The target is the protein TusC homolog from Vibrio.

Target sequence: MRLGFVFRSHPHTSAKGREGLDALLAASAYCEDIDVFFIGAGVTQLLPAQQPASILSRDYISAFKLLDLYEIDNIYTCQSSLNDYQINSDDLLIESCTLSQAEMVEKFQQCQKILTF

Starting binder sequence: PTFAERMLAKAEAGAAEAKANGLPFFINYHYDEDGELSEALIAYQDEDGTYYVFFIDLEEDTAEVLIYPN

Predicted structure:
């Protein structure tokens, strides 16, 4: 079973990103096929805590670095969303595979279940 | 109908049209503990090549749409 975790919320205005990371790490204990997606405002969740006004919740953002330790390697970011926020993928806390909209939709179609945050 | 219900109907109609035209679409429904629809993720491409991604939350009565023209 392939399980998709979609992060689309801004970390400043919602606790959903923290809830999503907690759920993702818990799910990794019993699901080997996990895809993680960052789209829309969700791409800002991967920015380092460089500016207090831009990134407010340091507590959980750094924990995205744990994905590698939990062997979660299928991490995708939406290129159009990065462009909209003027973010270079090199500036993100973790490495990801940057996808087009078409590729994002194709990956969504491969998931048997998707949870959004 | 609520705002989220209206947005869900629009997203479903767009995905249905994309399906009928052989264009990419995706629909994922999430149900709560009572079996009630609580959230939806719907994506599709229209005939102009534009992609739409809808995040719909029926419990909080919110919806967000991402539009990627091309």
């Amino acid at each position: 079973m392939r399980l998709g975790f979609v992060f689309r919320s801004h970390p400043h205005t919602s606790a959903k990103g923290r809830e999503g990371l907690d759920a993702l790490l818990a799910a990794s204990a019993y699901c080997e096929d996990i895809d993680v997606f960052f789209i829309g405002a969700g791409v800002t969740q991967l920015l380092p805590a460089q500016q207090p006004a831009s990134i407010l919740s340091r507590d959980y953002i750094s924990a995205f670095k744990l994905l590698d330790l939990y062997e979660i390697d299928n991490i995708y970011t939406c290129q159009s969303s990065l462009n909209d926020y003027q973010i270079n993928s090199d500036d993100l806390l973790i490495e990801s595979c940057t996808l087009s909209q078409a590729e994002m939709v194709e990956k969504f179609q491969q998931c048997q279940k998707i949870l959004t945050f | 109908p609520t705002f989220a219900e209206r947005m869900l109907a629009k997203a479903e109609a767009g995905a249905a049209e994309a399906k009928a035209n052989g264009l990419p679409f995706f629909i994922n429904y999430h149900y709560d503990e009572d079996g009630e629809l609580s959230e939806a993720l719907i994506a599709y491409q229209d005939e102009d090549g534009t992609y739409y991604v809808f995040f719909i939350d029926l419990e909080e009565d919110t919806a967000e749409v991402l539009i990627y023209p091309n």

Every structure and binding outcome here is computed, and none has been measured.

The first step makes the swap Y68V in strand 4 of the binder, where the tyrosine lies against target S80 and Q101 and hydrogen-bonds to S81. Against the target, the variant is predicted to perform worse than the starting design, which remains the current lead. No reliable bound structure emerges. Valine has neither the ring's reach nor its hydroxyl, and either loss could matter.

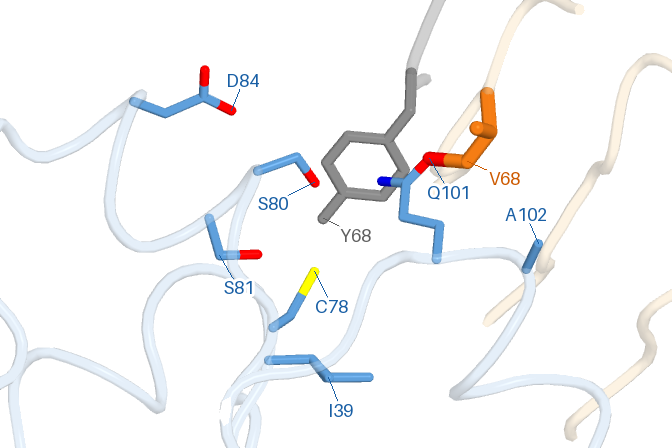
Y68V near target S80, S81 and Q101, with the old side chain in gray, the new one in orange and target residues in blue. These views use one predicted model apiece and draw its polar contacts as dashes; the text goes by what most predictions agree on, which may be fewer bonds.

The next swap, E39H, replaces a strand 2 glutamate that only grazes target T116. I'd call it a predicted loser for binding, and it is dropped. The variant cannot be placed on the target with confidence, and so faint an original contact does not explain the loss.

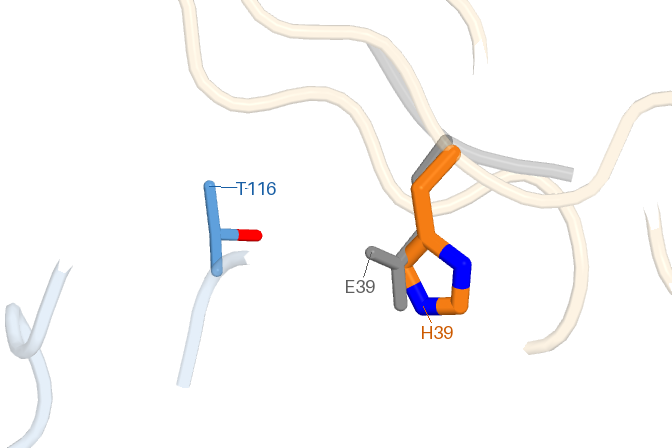
E39H beside target T116.

E64D shortens a strand 4 side chain that forms a salt bridge with target R8. In the predictions, it appears to compromise binding, so glutamate stays. The bound arrangement becomes uncertain. Since the charge is unchanged, length is the likely issue: aspartate, a methylene shorter, may not reach the arginine comfortably.

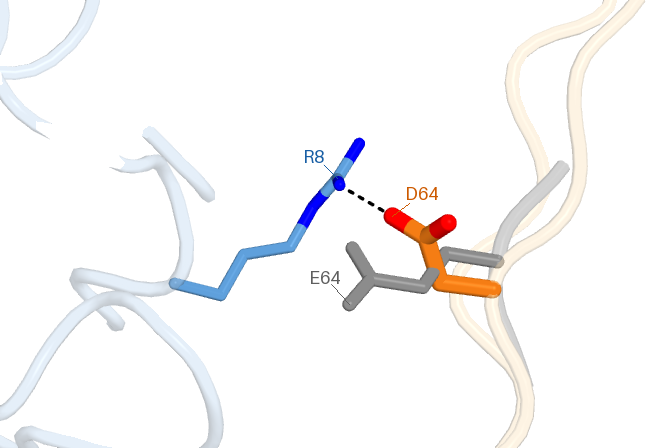
E64D beside target R8.

In strand 3, F55D replaces a ring that rests on target V6, R8, I39 and T116. The variant is computed to perform worse than the current lead and is set aside. It has no well-defined placement. Although aspartate could in principle pair with R8, it probably leaves a largely nonpolar patch uncovered and puts a charge where shedding water is costly.

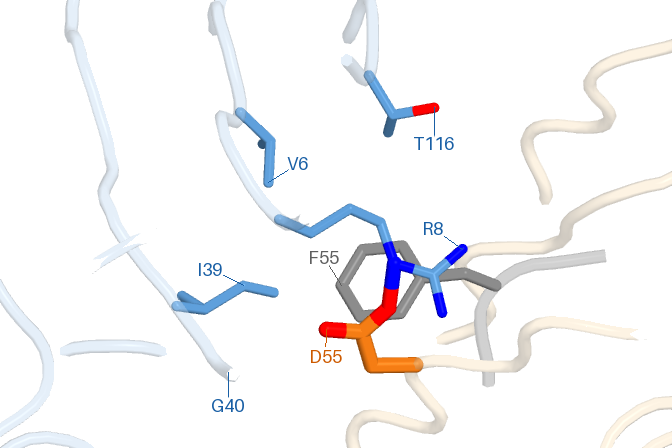
F55D among target V6, R8, I39 and T116.

A43V enlarges a strand 2 alanine that just brushes target V105. I'd call this a winner for predicted binding by a wide margin, and the variant becomes the current lead. The valine sits against both V105 and F108 on a target helix. Its added methyl groups likely fill a gap, burying nonpolar surface with a side chain that has little flexibility to lose and is well suited to a strand.

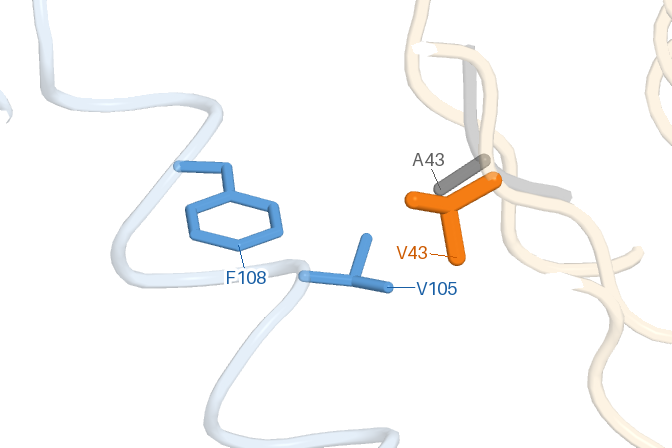
A43V beside target V105 and F108.

With V43 in place, D61N removes the charge from a strand 4 residue that has no consistent contact with the target. By the modelling, the swap appears to weaken binding, and it is not kept. The asparagine makes no lasting contact either, so the interface offers no explanation.

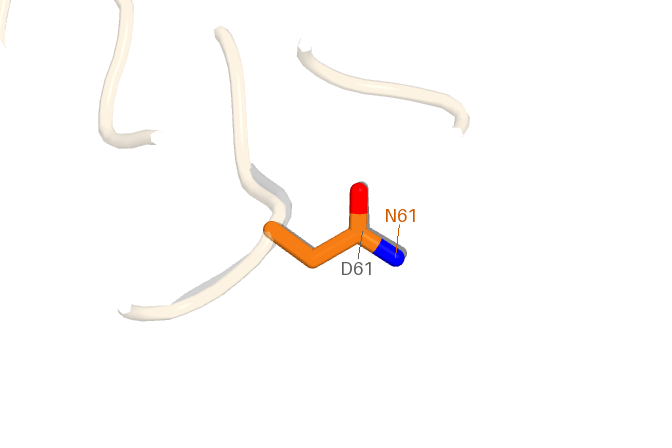
D61N, with no target residue close enough to be drawn.

L66K changes a strand 4 leucine that lies over target I39 and G40. The variant is predicted to perform far worse than the current lead, which keeps its leucine. No trustworthy complex is obtained. An isoleucine side chain and a glycine offer little to compensate a buried charge, which probably makes lysine a poor partner here.

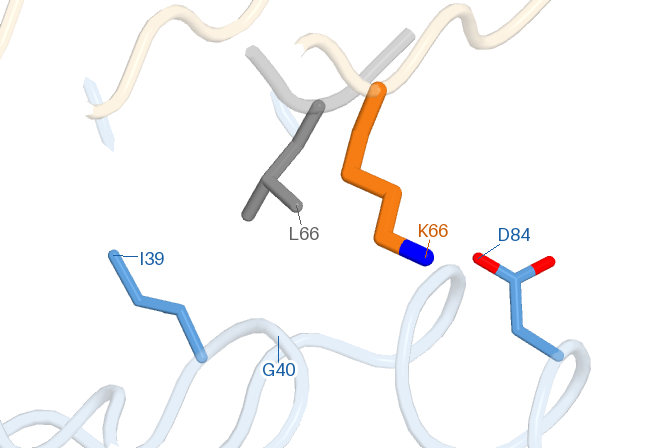
L66K near target I39, G40 and D84.

The next step, A11G, trims an alanine in binder helix 1 that does not regularly meet the target. I'd call it neutral for predicted binding, and the current lead is unchanged. Glycine likewise stays out of the interface. Elsewhere, binder N28 picks up a contact with target I114, without evident benefit.

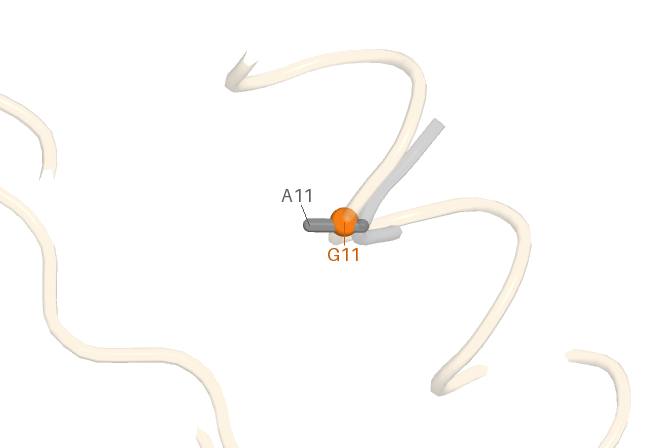
A11G, with no target residue near enough to show.

F55Y adds a hydroxyl to the strand 3 ring that covers target V6, R8, I39 and T116. In the calculations, it appears to compromise binding severely, and phenylalanine is retained. The variant's position on the target is unresolved. The hydroxyl may crowd the site or be buried without a partner. Taken with F55D, this suggests a snug patch that tolerates added polarity poorly.

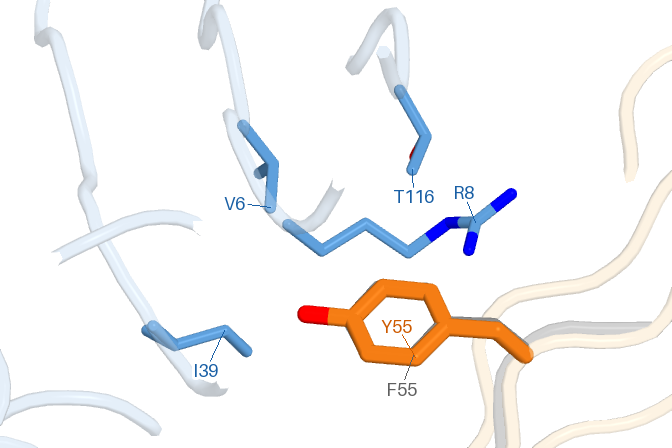
F55Y among target V6, R8, I39 and T116.

Y68V is now made in the V43 background, where the tyrosine touches target C78, S80 and Q101 and hydrogen-bonds to S81. Against the target, the variant is expected to perform far worse than the current lead, and it is discarded. Again there is no dependable bound structure. Better packing at binder position 43 apparently cannot stand in for what this tyrosine supplies.

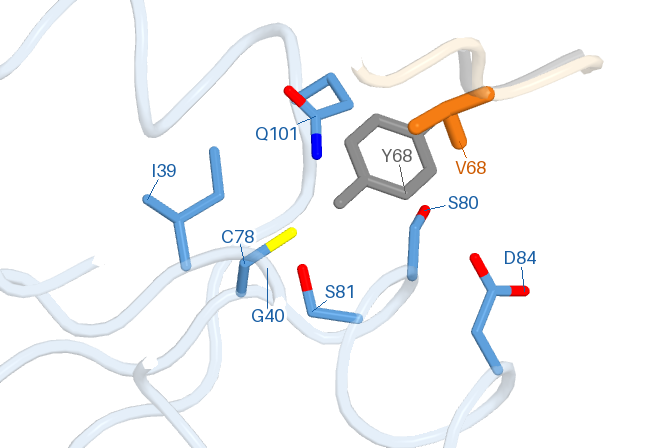
Y68V laid onto the earlier design's pose, near target C78, S80, S81 and Q101.

In strand 1, F26S replaces a ring nestled against target F108, Q109 and I114. I'd call it a heavy loser for predicted binding, so F26 stays. The modelling does not settle on a complex. Serine is small and polar, and presumably cannot cover the aromatic and aliphatic surface that phenylalanine spans between a target helix and strand.

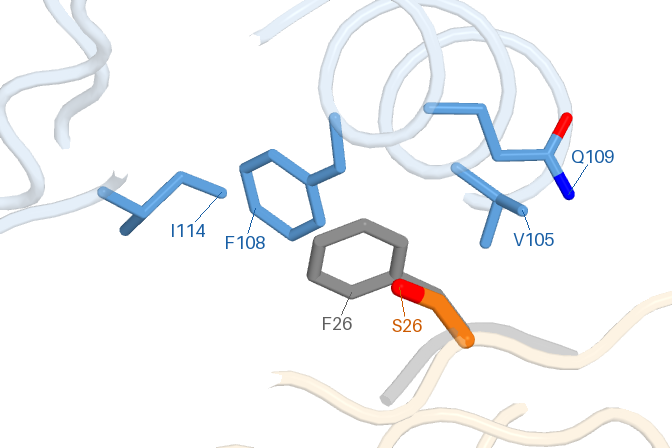
F26S laid onto the earlier design's pose, near target F108, Q109 and I114.

V53Y puts a larger side chain in strand 3, where the valine contacts only target I39. Per the predictions, it appears to boost binding greatly, and it joins V43 in the current lead. The tyrosine keeps I39, extends to target F108 and Q101, and hydrogen-bonds to Q101.

Its neighbours adjust as well. Binder L41 now meets target T116, while binder Y68 meets target I39 and hydrogen-bonds to the backbone of G40. In exchange, binder V43, Y51 and F55 lose touch with target V105, A102 and I39, respectively. The gain plausibly comes from filling the space between the target's strand and helix, though these adjustments may contribute.

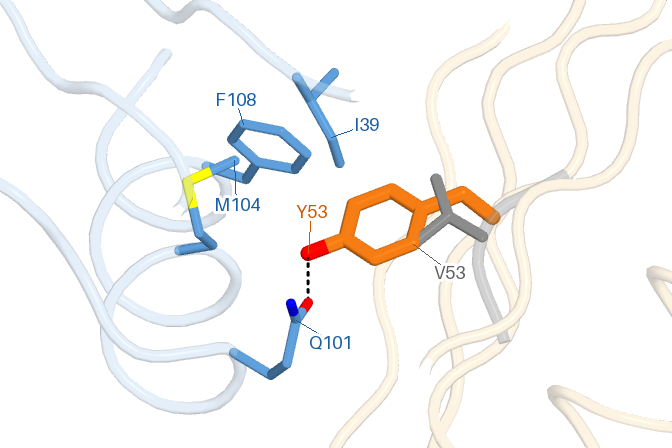
V53Y among target I39, Q101, M104 and F108.

L41K alters the strand 2 leucine that now presses on target F108, I114 and T116. The variant is computed to perform far worse than the current lead and is not carried forward. Lysine still touches T116 and hydrogen-bonds to the backbone of I114, but it gives up the packing against F108 and I114. Binder N28 loses its own hydrogen bond to that backbone, while binder Y68 gains contact with target C78. The new polar bond probably cannot repay the lost nonpolar burial.

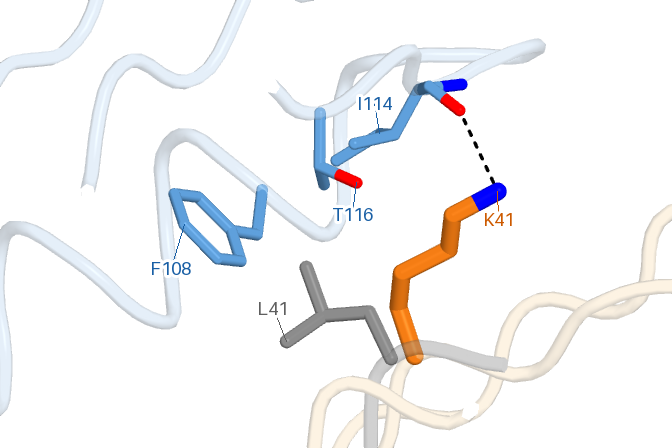
L41K beside target F108, I114 and T116.

H30N exchanges a strand 1 histidine that only skims target K113 and L115. I'd call it a winner for modelled binding, and the current lead now carries N30 along with V43 and Y53. The asparagine hydrogen-bonds to the backbone of target I114. Its compact amide likely meets this strand's backbone at a distance and angle that the histidine ring does not achieve.

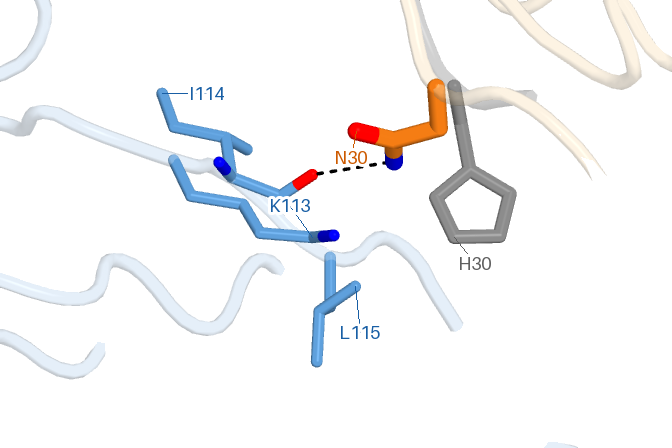
H30N beside target K113, I114 and L115.

In this background, Y53V restores the original valine in place of the tyrosine that contacts target I39, Q101 and F108 and hydrogen-bonds to Q101. The swap appears to reduce predicted binding, so tyrosine stays. Valine reaches only I39. Binder V43, Y51 and F55 recover their earlier contacts, but binder L41 leaves target T116, and binder Y68 loses its bond to target G40. This reversal supports the idea that the tyrosine sets how the surrounding sheet sits on the target.

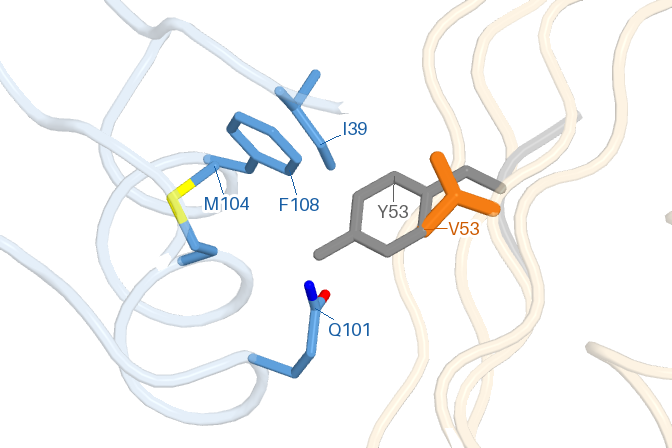
Y53V among target I39, Q101, M104 and F108.

Y53Q replaces the same tyrosine, spanning target I39, Q101 and F108, with a flexible amide. Against the target, the variant is predicted to perform far worse than the current lead, and it is dropped. Glutamine preserves a hydrogen bond to Q101 but none of the ring's packing. Binder L41 also parts from target T116, and binder Y68 from target I39 and the G40 backbone. Read together, valine, glutamine and tyrosine suggest that this position needs nonpolar bulk, and that the hydrogen bond alone is not enough.

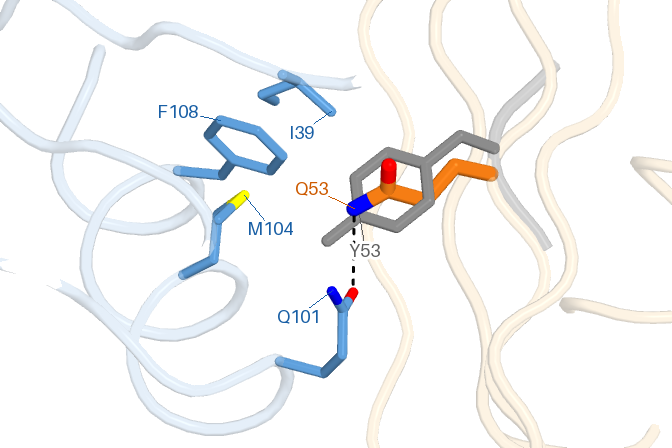
Y53Q among target I39, Q101, M104 and F108.

The best design in the series carries H30N, A43V and V53Y. It is predicted to bind far better than the starting design, and its interface is modelled with confidence.

Final binder sequence: PTFAERMLAKAEAGAAEAKANGLPFFINYNYDEDGELSEALIVYQDEDGTYYYFFIDLEEDTAEVLIYPN

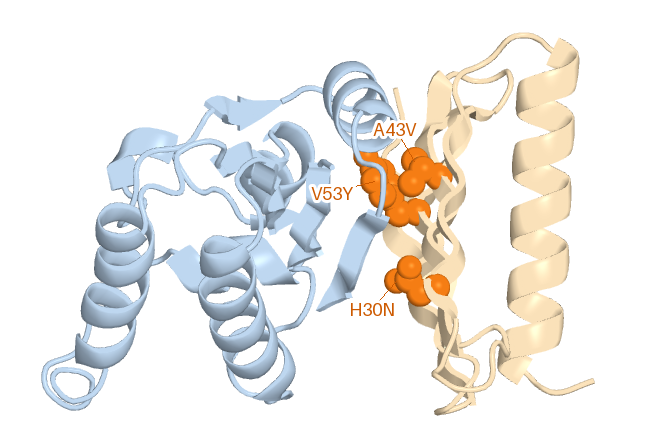
The whole final complex, with the target in pale blue, the binder in pale orange and the side chains that differ from the start as orange spheres.

For this target, the predictions favor a binder sheet that lays closely fitting nonpolar side chains over target V6, I39, V105, F108 and I114. On the binder, that means phenylalanine at 26 and 55, leucine at 41 and 66, and valine rather than alanine at 43. Tyrosine is favored at 53 and 68, where ring packing comes with hydrogen bonding: Y53 to target Q101, and Y68 to target S81 and the G40 backbone.

Around this core, the predictions prefer polar groups of suitable reach, with glutamate at binder position 64 for target R8 and asparagine at 30 for the backbone of target I114. Binder N28 also bonds to that backbone, binder F25 makes a backbone hydrogen bond to target Q109, and binder Y51 rests on target Q101 and V105, although no swap tests these positions.

The predictions disfavor charge at binder positions 41, 55 and 66, the smaller side chains tried at 26, 53, 64 and 68, and even an added hydroxyl at 55. They also prefer keeping binder E39 and D61, for reasons the contacts do not show. Across these variants, a hydrogen bond tends to help predicted binding when it adds to nonpolar packing, and does not make up for that packing once it is lost.